Interviewer: The target is a DUF2218 domain-containing protein from Nocardia: MAGVEINDRFVRRTLDNGRVEEVLWQELSEVRIITTADGPFADDVFFVLIGARGNGCVVPHSAADTAFLMRLQQLPGFDHAKVIEAMGTVTDRQFLVWRRRN

The starting nanobody, numbered sequentially along its chain, is: QVQLVESGGGLVQAGGSLRLSCAASGRTSLILQVGWFRQAPGKEREFVAAISLLGGTTYYADSVKGRFTISRDNAKNTVYLQMNSLKPEDTAVYYCAAGSGITPSTTEEDYDYWGQGTQVTVSS

This is the structural model for those sequences.
């Protein structure tokens, strides 16, 4: 796993260069899915979690365990149809799947 | 991989304007921030401006606030630096840098890809 830690308080990723990305669930403001045209031996789907302060965390699909996915699906207004569309996409695209309501 | 190509540099008189472009190609979907840095002869490279490609949040060095504007054209995978009211102290090689972090950073270490630079010379 690419150094991804997910718990009931935050999502955190340690990048290969040692940088740490972290977003608190309570401060989450936006979720996107990014797809790439990479081949079957590399991640081609990524969840992008953006916090209200402009911080964020990228979670490769290979690191997205069941608890993470369940937590996302519980967000009010989460766009399940966009997730299905993203999973069927083989080109470089971005999909907005959730944004916090005011 | 990702390739970054800067353009738009040149010679300009003080008070003039230039617009720099940073065109990205390759596997660009995970490029989430772009920054401009500059290095004058004999000095260390310094931060100029950065933009988040998802939220549009921008940061500027104090020395360029109000004179420089960073912007993006996502359809062309290009980021621009509009430089107005140029001063001789703005003379430097300007570098475009890109990274996969979401929060725009003022720190060189947070950028994974770098262009080769474009010279900007401001004459008095």
């Amino acid at each position: 796993m690419a150094g991804v830690e997910i718990n009931d308080r935050f999502v955190r990723r340690t990048l290969d260069n040692g940088r740490v990305e972290e977003v608190l669930w309570q401060e989450l403001s936006e979720v996107r899915i990014i797809t790439t045209a990479d081949g079957p031996f590399a991640d081609d789907v990524f969840f992008v979690l953006i916090g209200a302060r402009g911080n964020g965390c990228v979670v490769p699909h290979s690191a997205a365990d069941t608890a993470f996915l369940m937590r996302l699906q519980q967000l009010p207004g989460f766009d399940h149809a966009k997730v299905i569309e993203a999973m069927g996409t083989v080109t470089d695209r971005q999909f907005l799947v959730w944004r916090r309501r005011n | 991989q990702v390739q970054l190509v800067e353009s738009g540099g040149g010679l300009v008189q003080a008070g003039g304007s230039l617009r720099l472009s940073c065109a990205a190609s390759g596997r660009t979907s995970l490029i989430l921030q772009v920054g401009w840095f500059r290095q004058a002869p004999g000095k260390e490279r310094e931060f100029v401006a950065a933009i988040s490609l998802l939220g549009g949040t921008t940061y500027y060095a104090d020395s360029v606030k109000g004179r420089f504007t960073i912007s993006r054209d996502n359809a062309k995978n290009t980021v621009y630096l509009q430089m107005n009211s140029l001063k001789p102290e703005d003379t430097a090689v300007y570098y475009c840098a890109a990274g996969s972090g979401i929060t725009p950073s003022t720190t060189e270490e947070d950028y994974d890809y770098w262009g080769q630079g474009t010279q900007v010379t401001v004459s008095s």

Designer: All structures here are computed, so every effect on binding is a prediction rather than a measurement.

Interviewer: What happens with glycine 55 to threonine in CDR2 and isoleucine 102 to valine in CDR3?

Designer: The design ranks better, and both mutations carry forward. The starting nanobody has no reliable placement, but now its Val102 forms a backbone hydrogen bond with target Glu21 and rests on Gly56, while its Thr55 grazes target Ile50. Either mutation could be responsible.

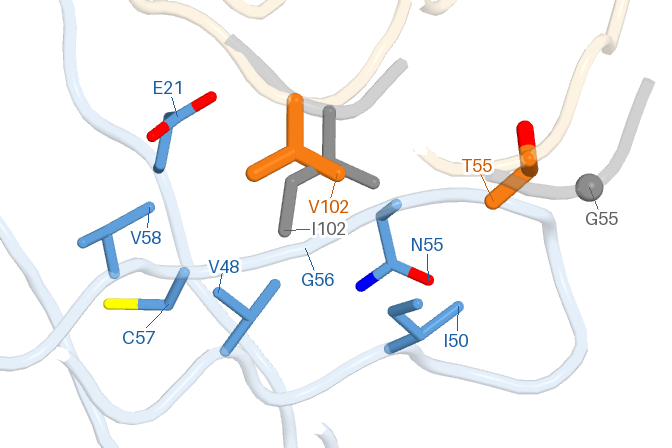
Isoleucine 102 to valine and glycine 55 to threonine near target Glu21, Ile50 and Gly56, with old side chains gray, new ones orange and target residues blue. The close-ups each come from a single predicted structure, whose polar contacts are dashed; some don't hold up in repeat predictions, and the text doesn't count them.

Interviewer: On that design, what about leucine 30 to valine in CDR1, with leucine 54 to aspartate in CDR2?

Designer: It ranks far worse, so both leucines stay. Binder Leu30 lies against target Phe46, and binder Leu54 brushes target Arg32, Val48 and Gln94. After the mutations, the placement becomes uncertain. Valine may fall short of the ring, or aspartate may suit its partly hydrophobic surroundings poorly.

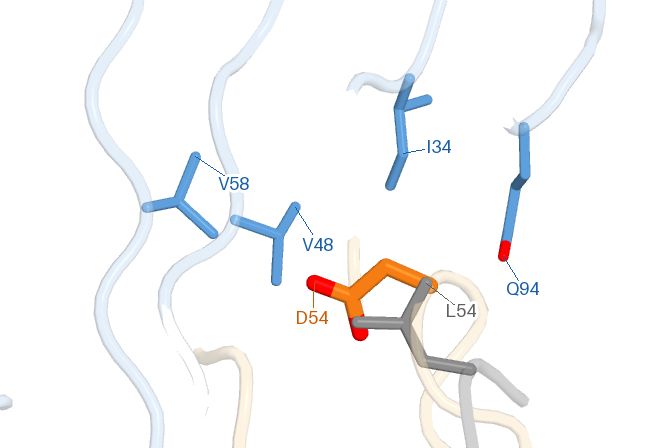
Leucine 54 to aspartate, with target Ile34, Val48, Val58 and Gln94.

Interviewer: And serine 29 to arginine with threonine 55 to leucine?

Designer: The model makes this much less likely to bind, and neither is kept. Binder Ser29 lightly contacts target Ile34, Thr36 and Asp92, and Thr55 just reaches target Ile50. The larger replacements leave no dependable arrangement, perhaps because one of them crowds its site.

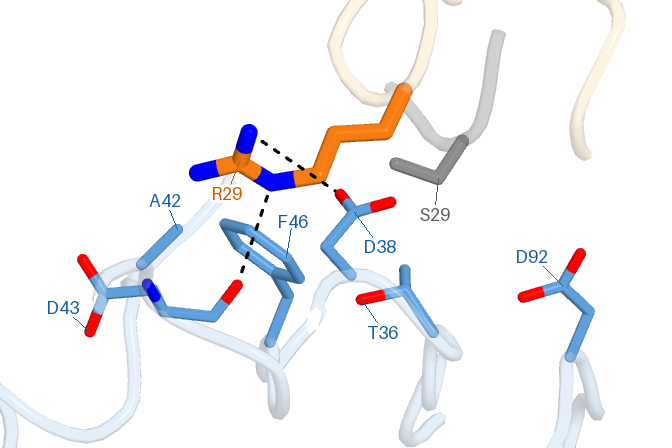
Serine 29 to arginine, near target Thr36, Asp38 and Asp92.

Interviewer: How does arginine 27 to isoleucine fare alongside aspartate 110 to glutamine?

Designer: Far worse than the best design so far. The binder's Arg27, in CDR1, forms a salt bridge with target Asp38, and its Asp110, in CDR3, forms one with target Arg19. Neutral replacements cannot supply that attraction, which plausibly explains why the model no longer settles on a position.

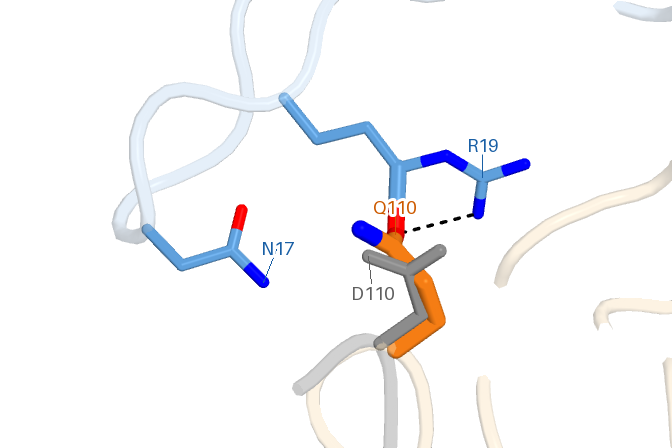
Aspartate 110 to glutamine, beside target Asn17 and Arg19.

Interviewer: What does aspartate 110 to leucine do alone?

Designer: It is expected to reduce affinity, so aspartate stays. Binder Asp110 both leans on target Arg19 and pairs with its charge. Leucine offers only a hydrophobic surface, and the placement turns unreliable, suggesting that the charge matters.

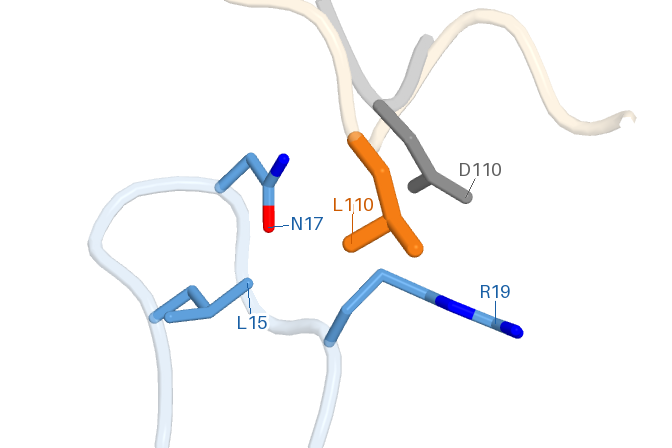
Aspartate 110 to leucine, with target Leu15, Asn17 and Arg19.

Interviewer: And leucine 30 to aspartate?

Designer: That ranks worse and is dropped. The binder trades leucine's contact with target Phe46 for an ill-defined complex. A short, negative side chain is probably a poor partner for an aromatic face, especially with the target's Asp38 nearby.

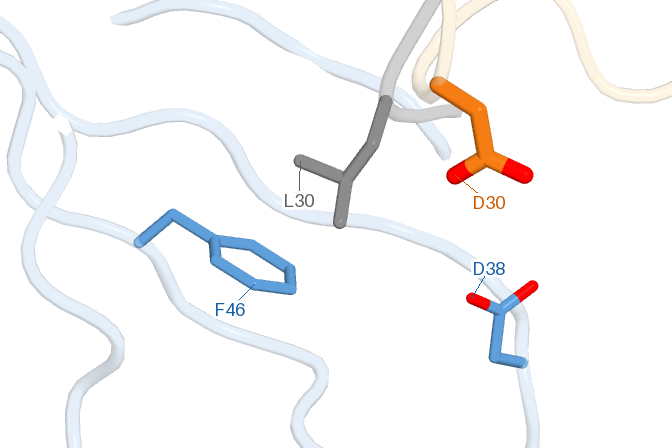
Leucine 30 to aspartate, near target Asp38 and Phe46.

Interviewer: What about glycine 101 to leucine, in CDR3?

Designer: It ranks far better and becomes the best design so far. Glycine, lacking a side chain, hardly reaches target Glu21, whereas leucine nestles against target Leu15, Arg19 and Glu21. Even charged residues have hydrocarbon stems that a leucine can cover. That packing apparently outweighs the loss of a backbone hydrogen bond between binder Thr103 and target Arg19.

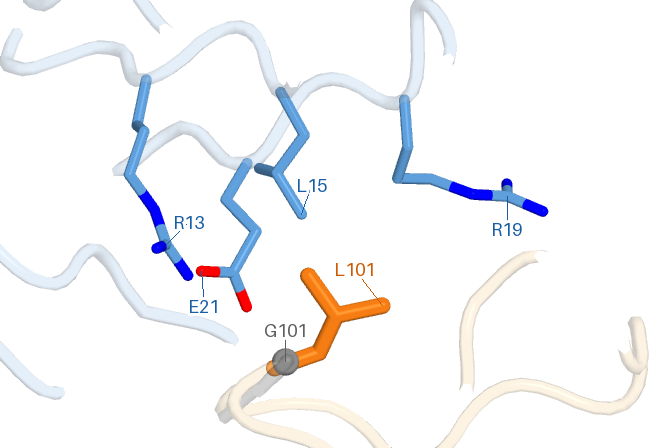
Glycine 101 to leucine, among target Arg13, Leu15, Arg19 and Glu21.

Interviewer: Suppose we then make leucine 32 to arginine in CDR1 and leucine 101 to isoleucine.

Designer: Predicted affinity falls sharply, and both are discarded. Binder Leu32 skims target Ile34 and Val58, while Leu101 covers the patch around target Leu15. The mutant has no trustworthy placement. Arginine brings charge to a hydrophobic spot, and isoleucine branches closer to the backbone than leucine, so either may fit badly.

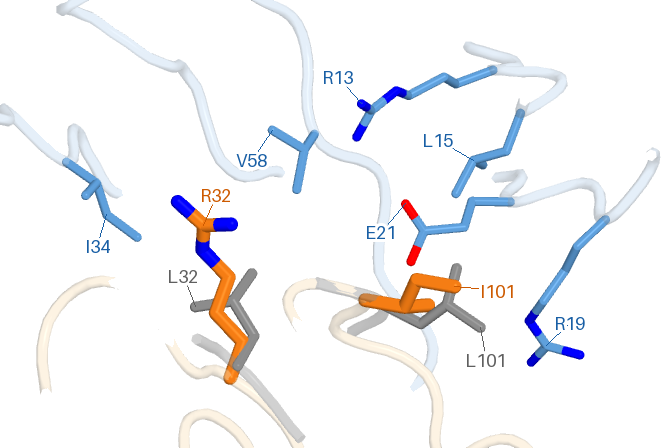
Leucine 101 to isoleucine and leucine 32 to arginine, with target Leu15, Arg19, Glu21, Ile34 and Val58.

Interviewer: How about valine 102 to arginine with aspartate 110 to valine?

Designer: The design ranks far worse, and we keep neither. The binder shifts, and its Arg102 only grazes target Leu15 and Glu21, without valine's backbone hydrogen bond to Glu21 or packing on Gly56. Its Val110 lacks aspartate's hydrogen bond to target Asn17 and salt bridge with Arg19. Binder Leu101 also comes off target Leu15 and Glu21, so CDR3 seems to loosen broadly.

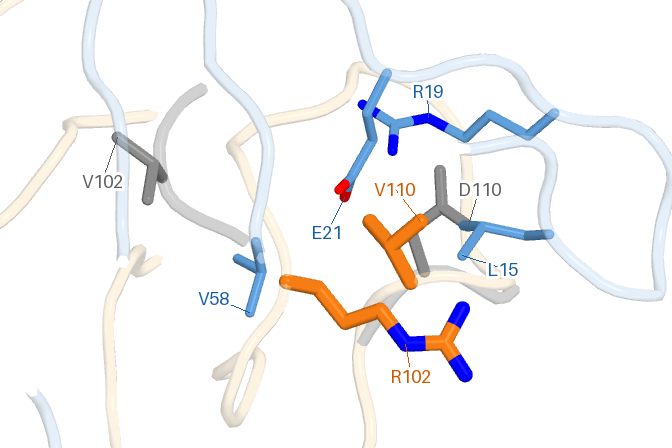
Valine 102 to arginine and aspartate 110 to valine near target Leu15, Arg19 and Glu21, with the old binder laid onto the new pose.

Interviewer: And threonine 57 to valine in CDR2, with threonine 107 to arginine in CDR3?

Designer: By the model, this is more likely to bind, and both carry forward. Binder position 57 goes from no lasting contact to a light touch on target Gly54. Binder Arg107 replaces threonine's hydrogen bond to target Arg19 with a nearby like charge, although binder Ser105 now hydrogen-bonds to Arg19. These contacts don't clearly explain the gain.

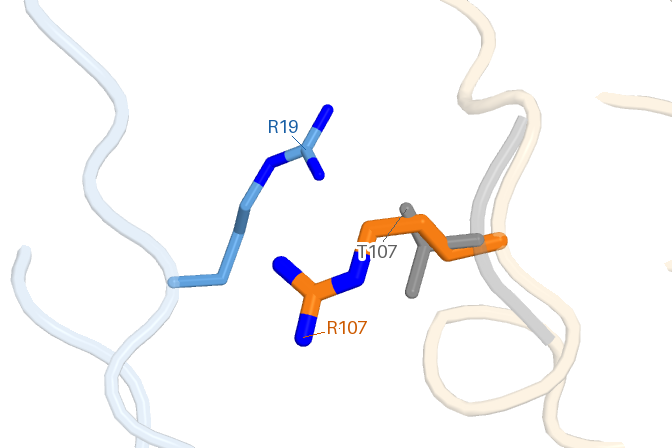
Threonine 107 to arginine, beside target Arg19.

Interviewer: What comes of arginine 27 to lysine with leucine 30 to tyrosine?

Designer: It ranks far below the best design so far. Binder Arg27 forms salt bridges with target Asp38 and Asp92, but lysine keeps only the Asp38 bridge, perhaps because its charged tip is narrower. Binder Tyr30 retains leucine's contacts with target Thr36 and Phe46 but loses Ile34. Neither mutation can be blamed alone.

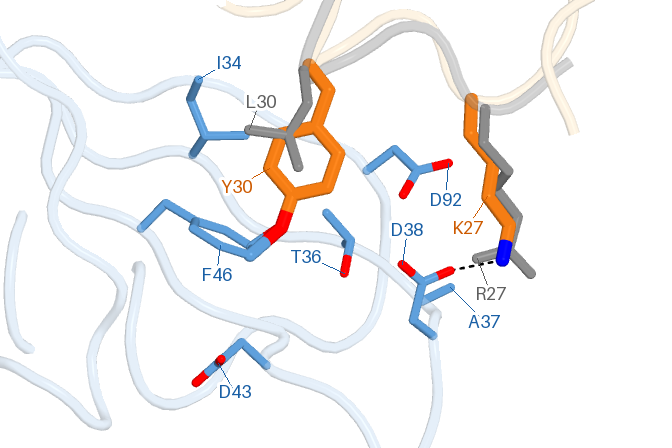
Leucine 30 to tyrosine and arginine 27 to lysine, with target Ile34, Thr36, Asp38, Phe46 and Asp92.

Interviewer: What about serine 29 to leucine and leucine 101 to glutamine?

Designer: They are expected to reduce affinity greatly, so both are set aside. Binder Leu29 gives up serine's hydrogen bond to the backbone of target Thr35, though it adds contact with Arg93. Binder Gln101 hydrogen-bonds to target Arg19 but leaves Leu15, and neighboring binder Thr103 loses a backbone hydrogen bond to target Glu21. The new polar contact may be a poor substitute for hydrophobic packing.

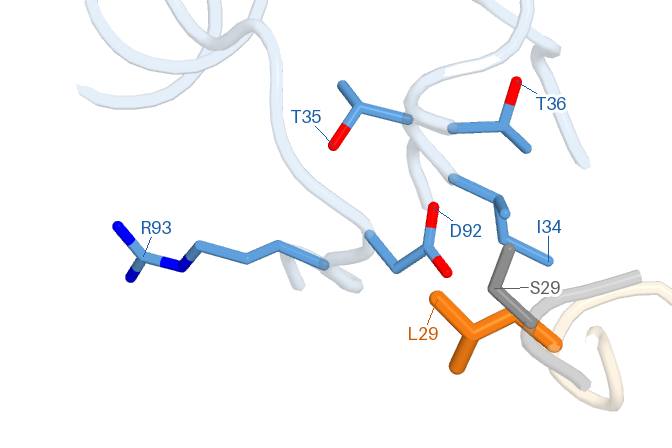
Serine 29 to leucine, near target Ile34, Thr35, Asp92 and Arg93.

Interviewer: And serine 100 to proline with aspartate 110 to asparagine, both in CDR3?

Designer: That design ranks far worse and is not kept. Binder Pro100 adds only a faint contact with target Arg13 to serine's with Val58. Asn110 preserves the hydrogen bond to target Asn17 but loses the salt bridge and packing with Arg19. This again points to the charge, although proline could also distort the loop.

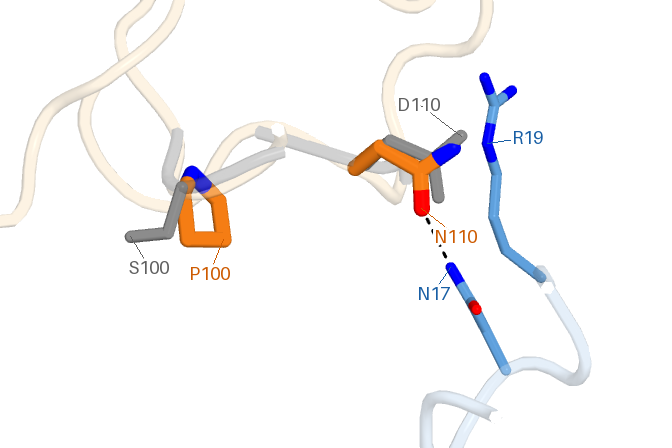
Aspartate 110 to asparagine and serine 100 to proline, with target Asn17 and Arg19.

Interviewer: Take leucine 30 to glutamine, serine 105 to aspartate, glutamate 109 to aspartate and aspartate 110 to valine together.

Designer: Binding becomes much less likely in the model, so none survives. Binder Gln30 loses target Phe46 and only brushes Ile34, Thr36 and Asp38. In CDR3, Asp105 turns a hydrogen bond with target Arg19 into a salt bridge, Asp109 still hydrogen-bonds to target Asn17, and Val110 merely rests on Arg19. Relocating the salt bridge does not rescue this combination.

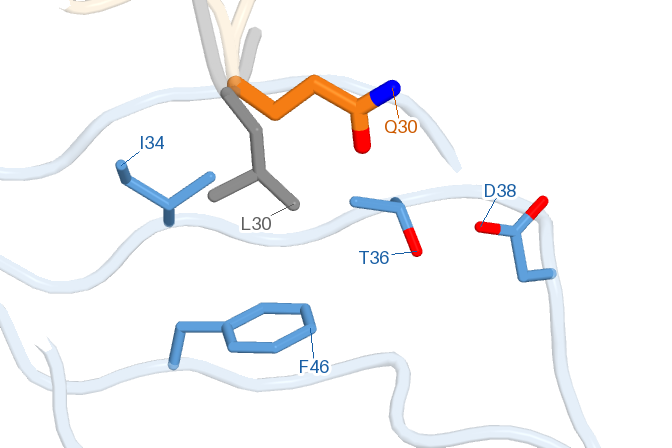
Leucine 30 to glutamine, with target Ile34, Thr36, Asp38 and Phe46.

Interviewer: How does the model treat arginine 27 to leucine with serine 29 to aspartate?

Designer: It ranks them worse, and the best design so far stands. Neither new residue holds a steady contact, so the binder loses its salt bridges with target Asp38 and Asp92 and its hydrogen bond to Thr35. Removing a positive charge and adding a negative one probably suits this acidic patch badly.

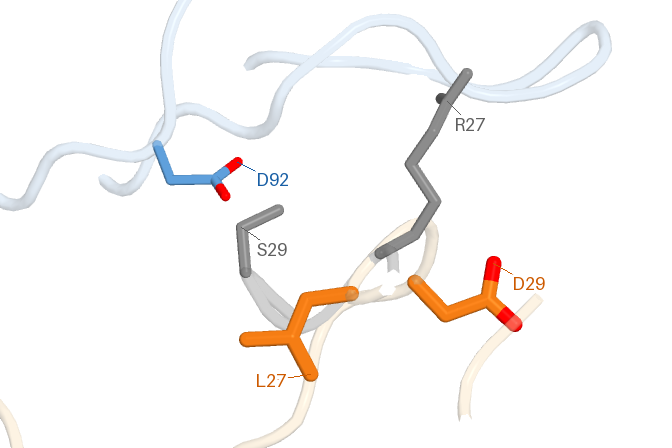
Serine 29 to aspartate and arginine 27 to leucine near target Asp92, with the old binder laid onto the new pose.

Interviewer: And leucine 30 to arginine with leucine 101 to glutamate?

Designer: Predicted affinity drops, so the pair is dropped. Binder Arg30 keeps leucine's contacts with target Ile34, Thr36 and Phe46, but approaches the positive Arg13. Binder Glu101 gains a salt bridge with that Arg13 yet sits near the target's negative Glu21. Binder Val102 and Thr103 lose their backbone hydrogen bonds to Glu21, possibly through that repulsion.

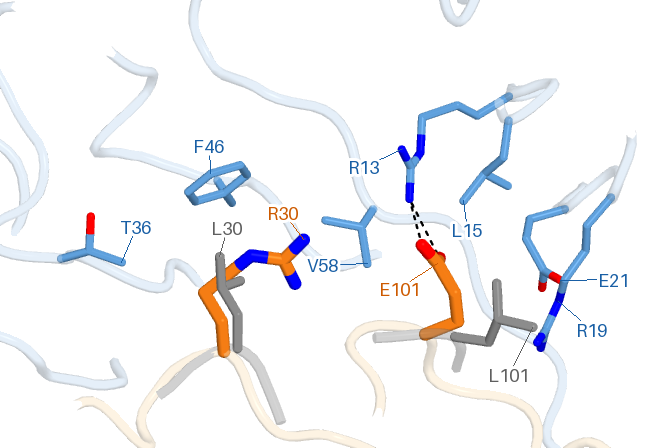
Leucine 101 to glutamate and leucine 30 to arginine, with target Arg13, Glu21, Thr36 and Phe46.

Interviewer: What about serine 29 to valine, leucine 30 to arginine, valine 34 to methionine and aspartate 112 to alanine?

Designer: The combination is expected to enhance affinity and becomes the best design so far. Binder Val29 loses the hydrogen bond to target Thr35 but packs against Ile34 and Arg93 as well as Asp92. Binder Arg30 leaves target Ile34 but lies on Thr36 and Phe46, presumably using its long stem, despite the nearby Arg13. Binder positions 34 and 112 make no lasting contact before or after. Valine's packing may help, but no mutation is isolated.

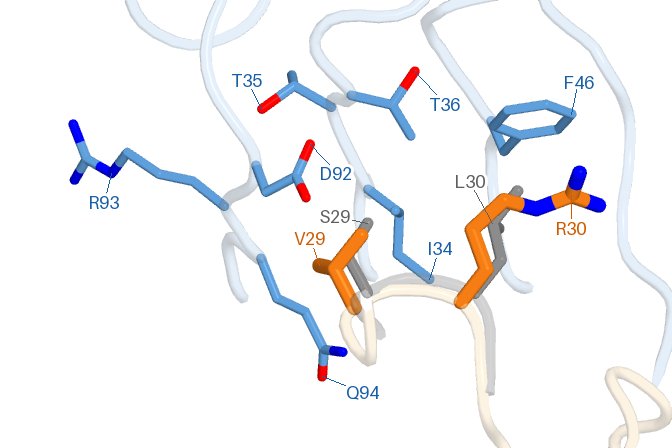
Serine 29 to valine and leucine 30 to arginine, with target Ile34, Thr36, Phe46, Asp92 and Arg93.

Interviewer: And glutamine 33 to alanine in CDR1, with threonine 106 to aspartate in CDR3?

Designer: The design ranks worse, and neither is kept. Neither binder position steadily touches the target, before or after. Still, binder Leu101 loses its packing on target Leu15, Arg19 and Glu21, while binder Thr103 regains a backbone hydrogen bond to target Arg19. The effect looks indirect, perhaps through loop shape.

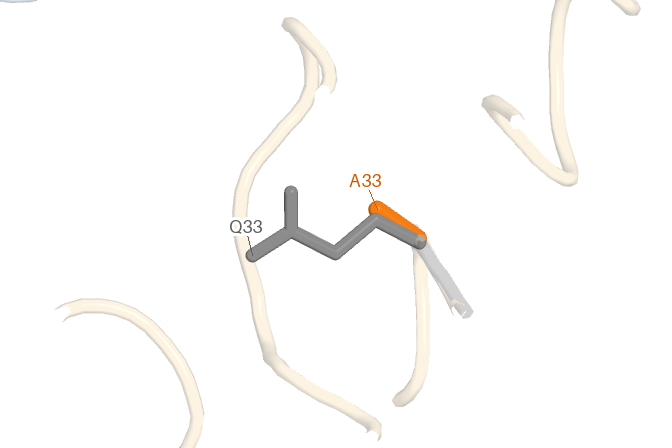
Glutamine 33 to alanine, with no target residue close enough to be drawn.

Interviewer: Which design is best overall?

Designer: The one that adds Val29, Arg30, Met34 and Ala112 to the binder's earlier Thr55, Val57, Leu101, Val102 and Arg107. It ranks far better than the start, with a confidently predicted interface. Its sequence is: QVQLVESGGGLVQAGGSLRLSCAASGRTVRILQMGWFRQAPGKEREFVAAISLLTGVTYYADSVKGRFTISRDNAKNTVYLQMNSLKPEDTAVYYCAAGSLVTPSTREEDYAYWGQGTQVTVSS

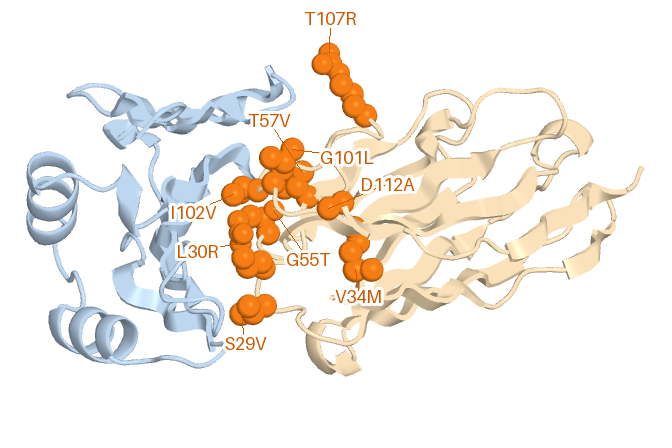
The whole final complex, with the target pale blue, the binder pale orange and side chains that differ from the start as orange spheres.

Interviewer: So what does this target want from a binder?

Designer: In CDR3, the predictions favor leucine at 101, covering target Leu15, Arg19 and Glu21, and aspartate at 110, pairing with Arg19 and Asn17. These have the clearest support, because both positions are tested alone. Binder Val102 adds a backbone hydrogen bond to target Glu21 and rests on Gly56 and Cys57, while binder Glu109 makes a backbone hydrogen bond to target Asn17.

In CDR1, they favor arginine at 27 for target Asp38 and Asp92, a compact valine at 29, and leucine or arginine at 30 against target Phe46. In CDR2, Leu54 lies against target Ile50. Most of this evidence comes from combined mutations, so it is less certain.

The predictions argue against removing the binder's charge at 27 or 110, replacing Leu101, placing aspartate at 29 or 30, or putting bulky residues at 29 or 102. They also suggest caution away from the interface, where mutations can still disturb the packing of Leu101.